A binder for this site on the YCII-related domain-containing protein from Actinomycetes had to deal with mixed chemistry. Glycine-rich strands offered backbone but few side chains to grip, while the neighbouring helices and loops mingled hydrophobic residues with glutamates, which are costly to bury without a polar partner.

Target sequence: MSQYLILLYEDEGAYANAGQDVMNEVLQAHTTFGEKNASAVQGGNGLEPTGSATSIRSDGAGGFTVTDGPFAETKEALGGYYLVDAADLDEAIAIAKQVPARFGGVEVRPIMVFS

Starting minibinder, 73 residues: SNGDDGEAAAAEREDRQPIRQWYRAAREKSERAARLQAAGPDDPGNRTEIVLLKLIISFLFHLIRLKERKHAN

Co-folded model of the target and the binder:
Amino acid sequence: MSQYLILLYEDEGAYANAGQDVMNEVLQAHTTFGEKNASAVQGGNGLEPTGSATSIRSDGAGGFTVTDGPFAETKEALGGYYLVDAADLDEAIAIAKQVPARFGGVEVRPIMVFS
Amino acid sequence: SNGDDGEAAAAEREDRQPIRQWYRAAREKSERAARLQAAGPDDPGNRTEIVLLKLIISFLFHLIRLKERKHAN
Repeated sequence: MSQYLILLYEDEGAYANAGQDVMNEVLQAHTTFGEKNASAVQGGNGLEPTGSATSIRSDGAGGFTVTDGPFAETKEALGGYYLVDAADLDEAIAIAKQVPARFGGVEVRPIMVFS
Repeated sequence: SNGDDGEAAAAEREDRQPIRQWYRAAREKSERAARLQAAGPDDPGNRTEIVLLKLIISFLFHLIRLKERKHAN
């Protein structure tokens, strides 16, 4: 078994403008995903919106630049994640296709394994 | 008659607001997670359900925060 992050990227404006029925469907889809893949899902979180983010960059001289907002400004921004166990990348992708991504998509990233 | 319309309508509006529904759902899920923890903290089935409940609670709050920030647009 290996571990994978499934990173959810979301158009925050589309979610903010979505009606109650759409948002309830998204919540239900997360519930269904978690129940269906309970043995694989080891954790995850929805994140606060990008407006609450803080970005920190090294200035190359031992100091830091600290700015409000996400590290990269994008139409679809990181909004949550799942941590899953899967036998291989193909299984991780099959799991990731089940994650609700109504106004966005997901990225599968293998986690490095060190002894 | 007259007072019934005002108070009943206000109560129904509060129950139907998506944010209040989601806060209530989060509380119920948190209480269930606490019960599972107390009943069998080492039981694998309980631990799996607790993880799922916490995931759903966090996504509930994610949605709440997105709606609360809509006023900026």

All structures and outcomes here were predicted by computation, and none was checked at the bench. Each round was made from the working design, the best variant up to that point, and compared with it. Replacements were always in the binder, and target residues are marked as such.

## Round 1: F59L and L66F

Together, F59L and L66F in helix 2 were predicted to impair binding. The pair removed an aromatic ring at one position and added it two turns along. Neither the start nor this variant could be placed reliably on the target, so contacts offered no explanation.

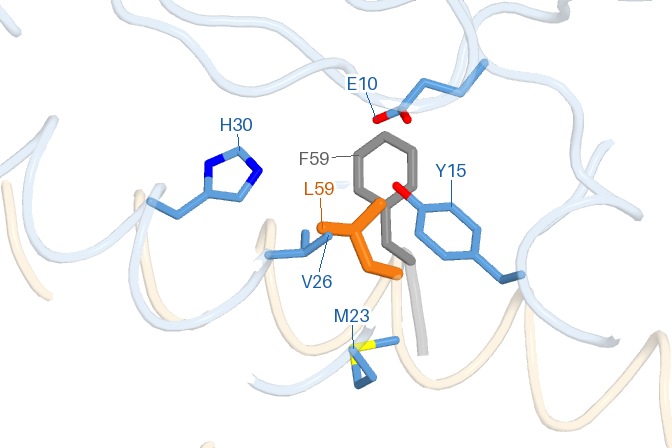
F59L near target Y15, M23 and H30, with the old binder laid onto the new pose, the old side chain gray, the new one orange and target residues blue. Each close-up shows one of several predicted models, with close polar atoms joined by dashes; only those that persist from model to model count as bonds in the text.

## Round 2: P18R

P18R, in helix 1, was also predicted to impair binding. Proline usually disrupts a helix, but exchanging it for a long, charged side chain did not help, and the binding geometry remained uncertain.

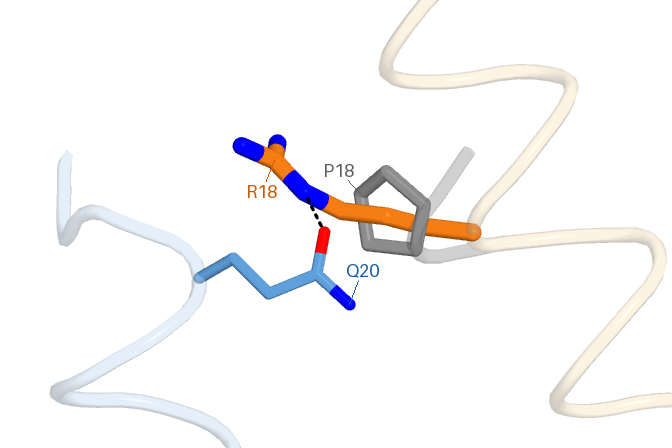
P18R shown beside target Q20.

## Round 3: F59M

The prediction for F59M was impaired binding. Methionine kept the position hydrophobic while trading a rigid ring for a flexible chain. Without a trustworthy pose for either design, the loss could not be traced to any contact.

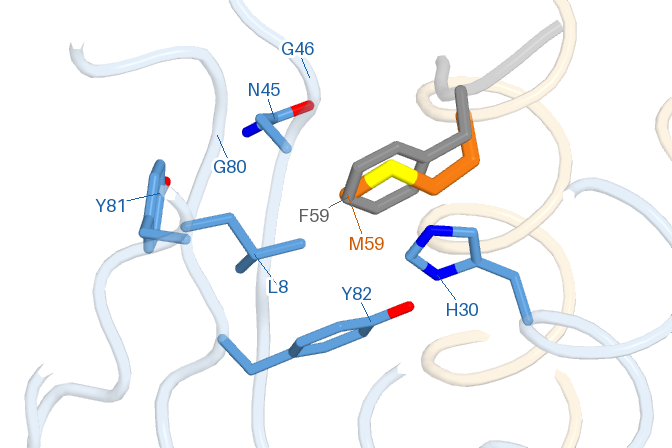
F59M among target L8, H30, N45 and Y82.

## Round 4: L66V and R69I

Combining L66V with R69I was predicted to impair binding, and the start remained the working design. Both put beta-branched side chains into helix 2, which can cost helical stability, though the unsettled pose left the cause open.

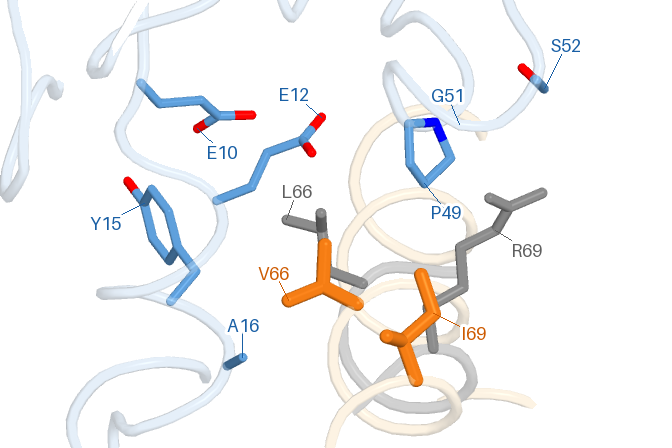
L66V and R69I with target E12, Y15, A16 and P49.

## Round 5: P18L and F59W

P18L with F59W was predicted to improve binding greatly, and both entered the working design. The binder now took a well-defined position. Its L18 rested against target Q20 and M23, while W59 lay against target L8, H30, N45, G46, G80 and Y82 and hydrogen-bonded to that tyrosine.

Glycines leave room for a broad ring to approach the backbone, and tryptophan has an NH donor that phenylalanine, leucine and methionine lack. Leucine at 18 may have steadied helix 1 while offering a better packing surface than arginine. This round alone could not divide the credit.

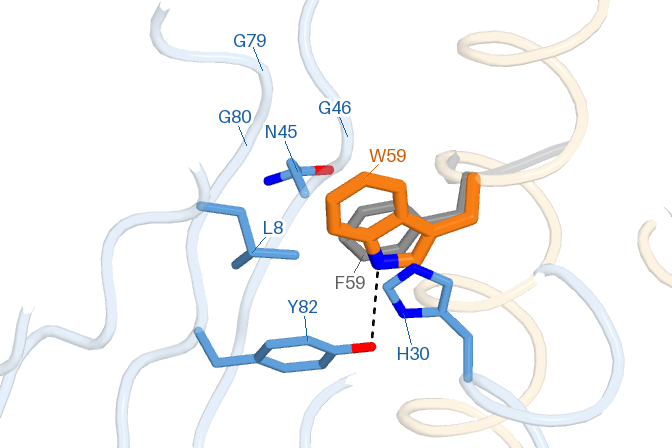
F59W surrounded by target L8, H30, G46, G80 and Y82.

## Round 6: H62R

Replacement H62R in helix 2 was predicted to impair binding. Histidine had hydrogen-bonded to target E10 and the L47 backbone while sitting against G46 and G79. Arginine kept most of this and added a salt bridge to target E12 and a bond to the G79 backbone, but lost E10. A compact fit beside that glutamate apparently mattered more than the new charge pair.

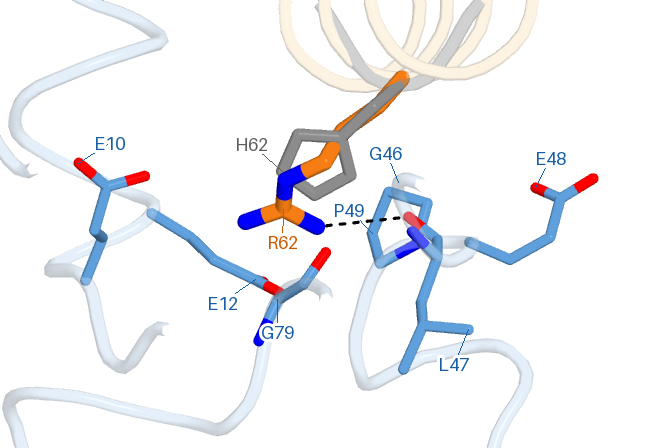
H62R with target E10, E12, L47 and G79.

## Round 7: W59H

W59H was predicted to impair binding severely. Tryptophan had spanned the target's strands and H30, whereas the histidine variant no longer had a dependable pose. This single replacement showed the importance of W59: a smaller, more polar ring was insufficient, even one able to donate a hydrogen bond.

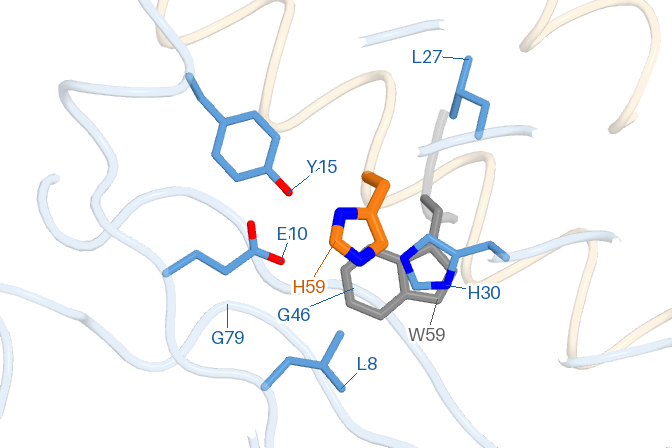
W59H near target L8, H30, G46 and G79.

## Round 8: L52K

A large impairment of binding was predicted for L52K in helix 2. Leucine had touched target G34, and lysine reached E35 and A38 as well, though without a salt bridge. Its wider reach probably failed to repay the cost of drawing a charge partly out of water.

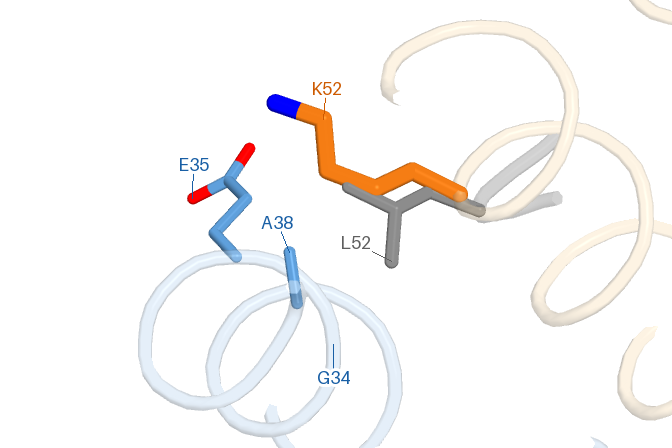
L52K beside target G34, E35 and A38.

## Round 9: L66I

L66I was predicted to improve binding and was carried forward. Isoleucine retained leucine's contacts with target E12, Y15 and P49 and added A16. Elsewhere, binder W59, L63 and R69 picked up target G79, Y15 and G51 respectively, while binder R65 stopped packing against target E48.

Since the two residues are isomers, shape was the likely reason. Beta branching at 66 was evidently tolerable, so it could not by itself explain round 4.

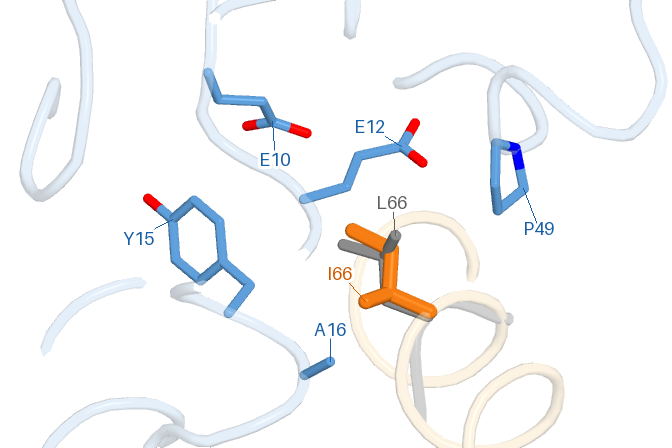
L66I with target E12, Y15, A16 and P49.

## Round 10: L55I and L63F

The helix 2 pair L55I and L63F was predicted to improve binding, giving a new working design. I55 added target G43 to the existing G44 and Y82 contacts. F63 extended coverage of the target's hydrophobic Y15, M23 and V26 to include L27. Binder L52 also gained target A38 and V41, although helix 1 lost some contact with target Q20 and N24.

Fuller packing along helix 2 plausibly outweighed those losses, but neither replacement was tried alone.

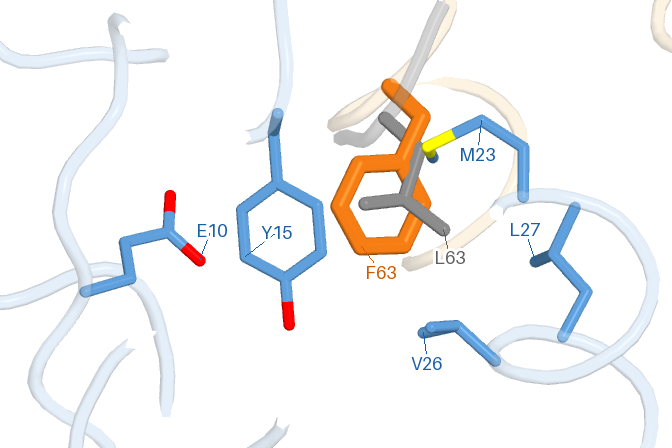
L63F facing target Y15, M23, V26 and L27.

## Round 11: F63I and K70N

F63I plus K70N was predicted to impair binding sharply. The smaller I63 no longer reached target V26. Near the end of helix 2, N70 kept lysine's hydrogen bond to the target A16 backbone but lost the one to N17. Binder E14 and K67 also lost bonds to target backbone. Either replacement, or both, could have been responsible.

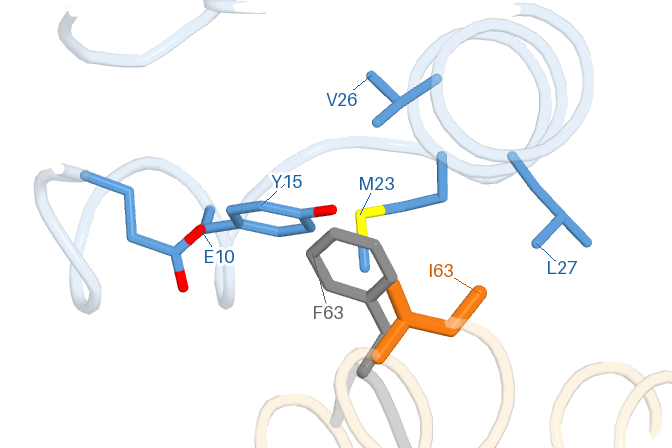
F63I shown with target Y15, M23, V26 and L27.

## Round 12: F63W and R69M

With F63W and R69M, predicted binding was essentially unchanged, and neither was kept. W63 touched target M23 and V26 but gave up Y15 and L27, so the larger ring did not reach more partners. M69 leaned on target P49 as arginine had. Another aromatic seemed tolerable at 63, although opposing effects could have cancelled.

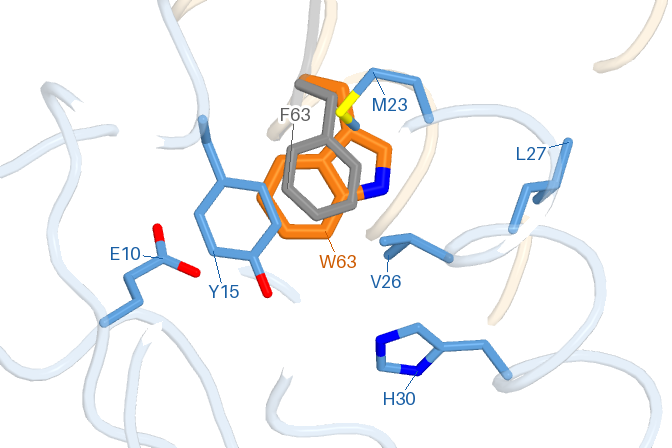
F63W among target Y15, M23, V26 and L27.

## Round 13: L52R and H62D

L52R together with H62D was predicted to impair binding heavily. R52 formed a salt bridge with target E35 but abandoned A38 and V41. D62 only grazed the surface, losing histidine's hydrogen bonds to target E10 and the L47 backbone.

Aspartate may have been both too short and repelled by that glutamate, and the charge at 52 echoed round 8. Their separate costs were unknown.

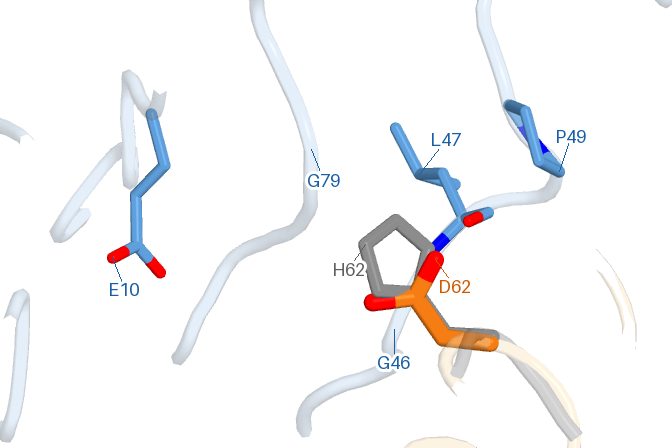
H62D near target E10, G46, L47 and G79.

## Round 14: R69L

R69L made no appreciable difference to predicted binding, so arginine stayed. Both side chains lay against target P49, as methionine had. That contact seemed to need only some hydrocarbon surface, with little contribution from the charge.

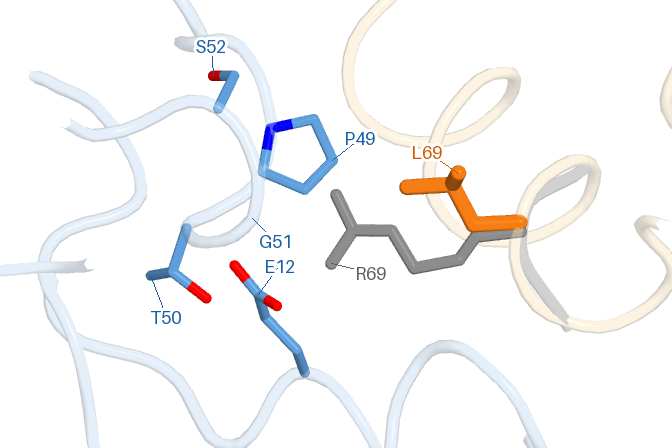
R69L alongside target P49, T50 and G51.

## Round 15: W59N and K70W

Binding was predicted to be impaired by W59N with K70W. Asparagine made only glancing contacts where tryptophan had covered the target's strands, and the hydrogen bond to target Y82 disappeared. W70 touched target A16 and N17, keeping a bond to N17 but losing the one to the A16 backbone. Round 7 made the loss of W59 the likelier cause, though it was not isolated here.

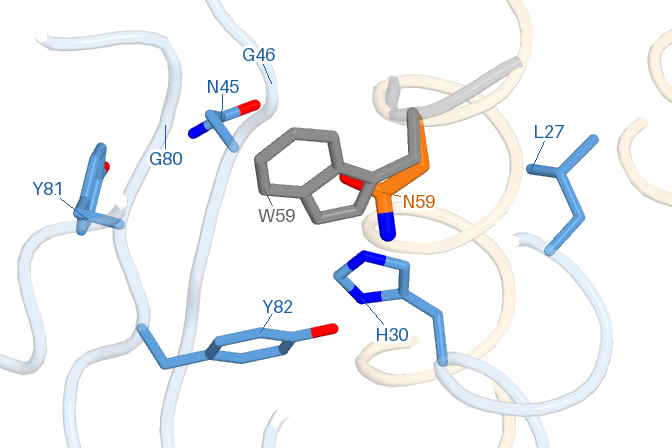
W59N with target H30, N45, G46 and Y82.

## Round 16: K67Y

K67Y in helix 2 left predicted binding about level and was not adopted. Lysine had hydrogen-bonded to the backbone of target Y15, A16 and A18. Tyrosine bonded to the backbone of target Y15 and G19 and packed against Y15, A16 and M23, while binder E14 lost hold of target Q20. This looked like an even trade of polar contacts for packing.

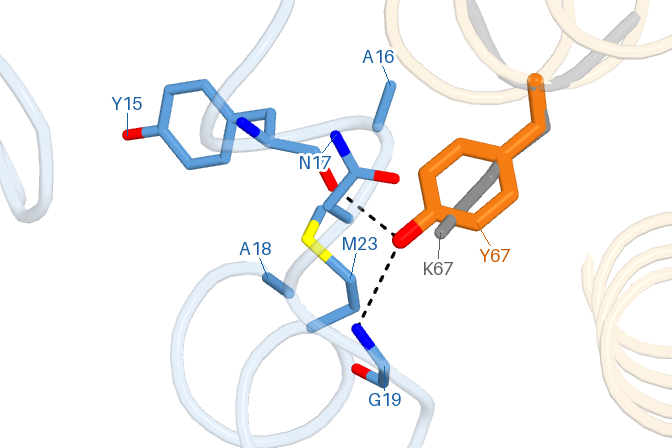
K67Y beside target Y15, A16, G19 and M23.

## Round 17: T48I

No real change in binding was predicted for T48I, and threonine was retained. Either residue at this helix 2 position merely brushed target A38, so the added hydrophobic surface presumably had little to bury itself against.

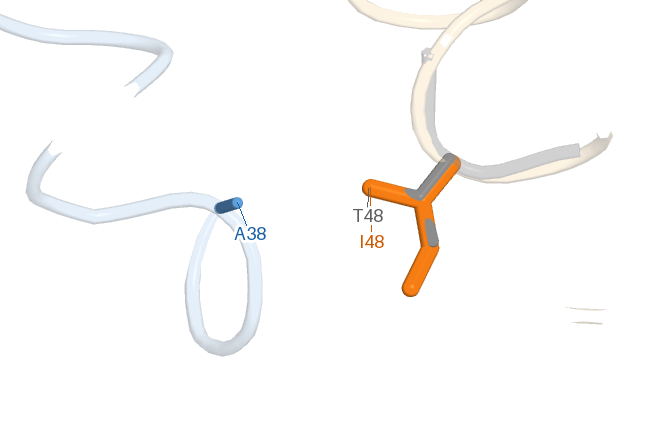
T48I shown with target A38.

## Round 18: W22Y

W22Y, in helix 1, was predicted to be roughly neutral for binding and was set aside. Tryptophan had rested on target M23 and L27. Tyrosine kept the latter contact and hydrogen-bonded to target N24 and the backbone of M23 and N24, while binder W59 lost its bond to target Y82. New bonds at an exposed edge often just replace bonds to water, which may explain the result.

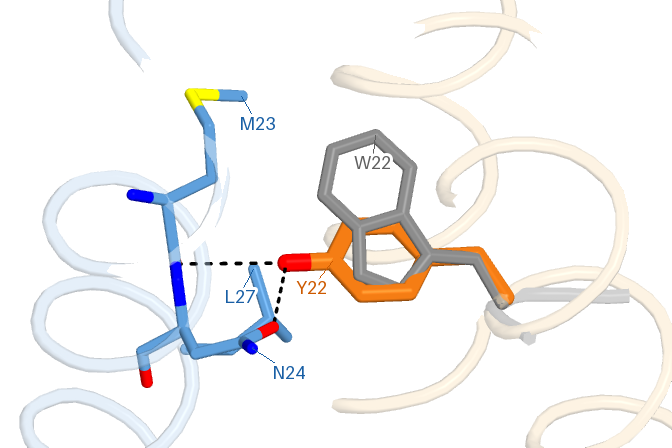
W22Y next to target M23, N24 and L27.

## Round 19: L52K and I56A

Pairing L52K with I56A in helix 2 was predicted to impair binding. K52 met target T31 and E35 in place of G34, A38 and V41. A56 lost isoleucine's contact with target H30 and scarcely reached T31, and binder I55 slipped off target G43 and G44.

The penalty was milder than for L52K alone, but the working design had changed since then, so this was no evidence that alanine helped.

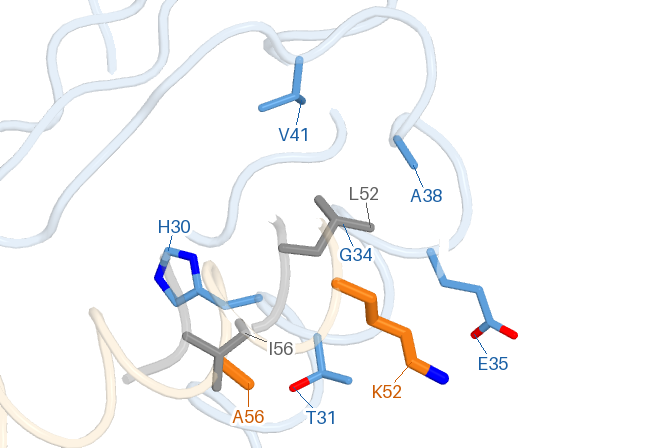
L52K and I56A with target H30, T31, E35, A38 and V41.

## What this target wants from a binder

The best design overall came from round 10. It carried P18L, L55I, F59W, L63F and L66I, and was predicted to bind far better than the start.

Final sequence: SNGDDGEAAAAEREDRQLIRQWYRAAREKSERAARLQAAGPDDPGNRTEIVLLKIIISWLFHFIRIKERKHAN

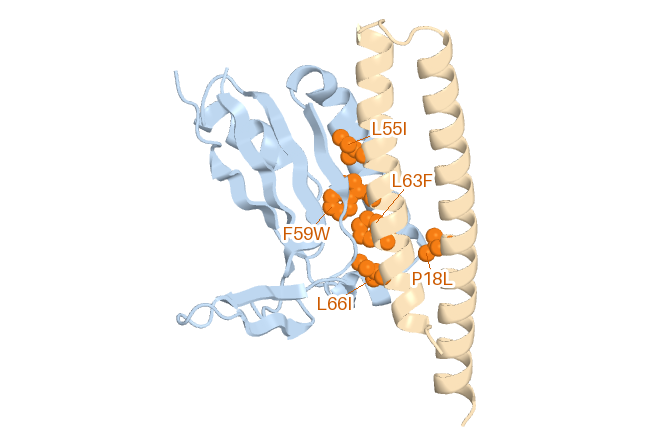
The whole final complex, with the target pale blue, the binder pale orange and side chains that differ from the start as orange spheres.

The predictions favored an interface carried mainly by helix 2. At its centre, they preferred tryptophan at 59, covering the target's glycine-rich strands and bonding to Y82, and histidine at 62, pairing with target E10 and the L47 backbone. Around these, the best design used closely fitting hydrophobic residues: leucine at 52, isoleucine at 55, 56 and 66, and an aromatic ring at 63. Support for 55, 56 and 63 came only from paired replacements.

At the edges, binder L18 and W22 packed against the target from helix 1, and lysines at 67 and 70 donated hydrogen bonds to target backbone. Tyrosine served about equally at 22 or 67, and positions 48 and 69 showed some freedom.

The predictions argued against shrinking 59, putting a positive charge at 52, or exchanging the histidine at 62 for a charged residue. Despite the site's glutamates, the variants that gained a salt bridge at the expense of an existing fit were predicted to bind less well.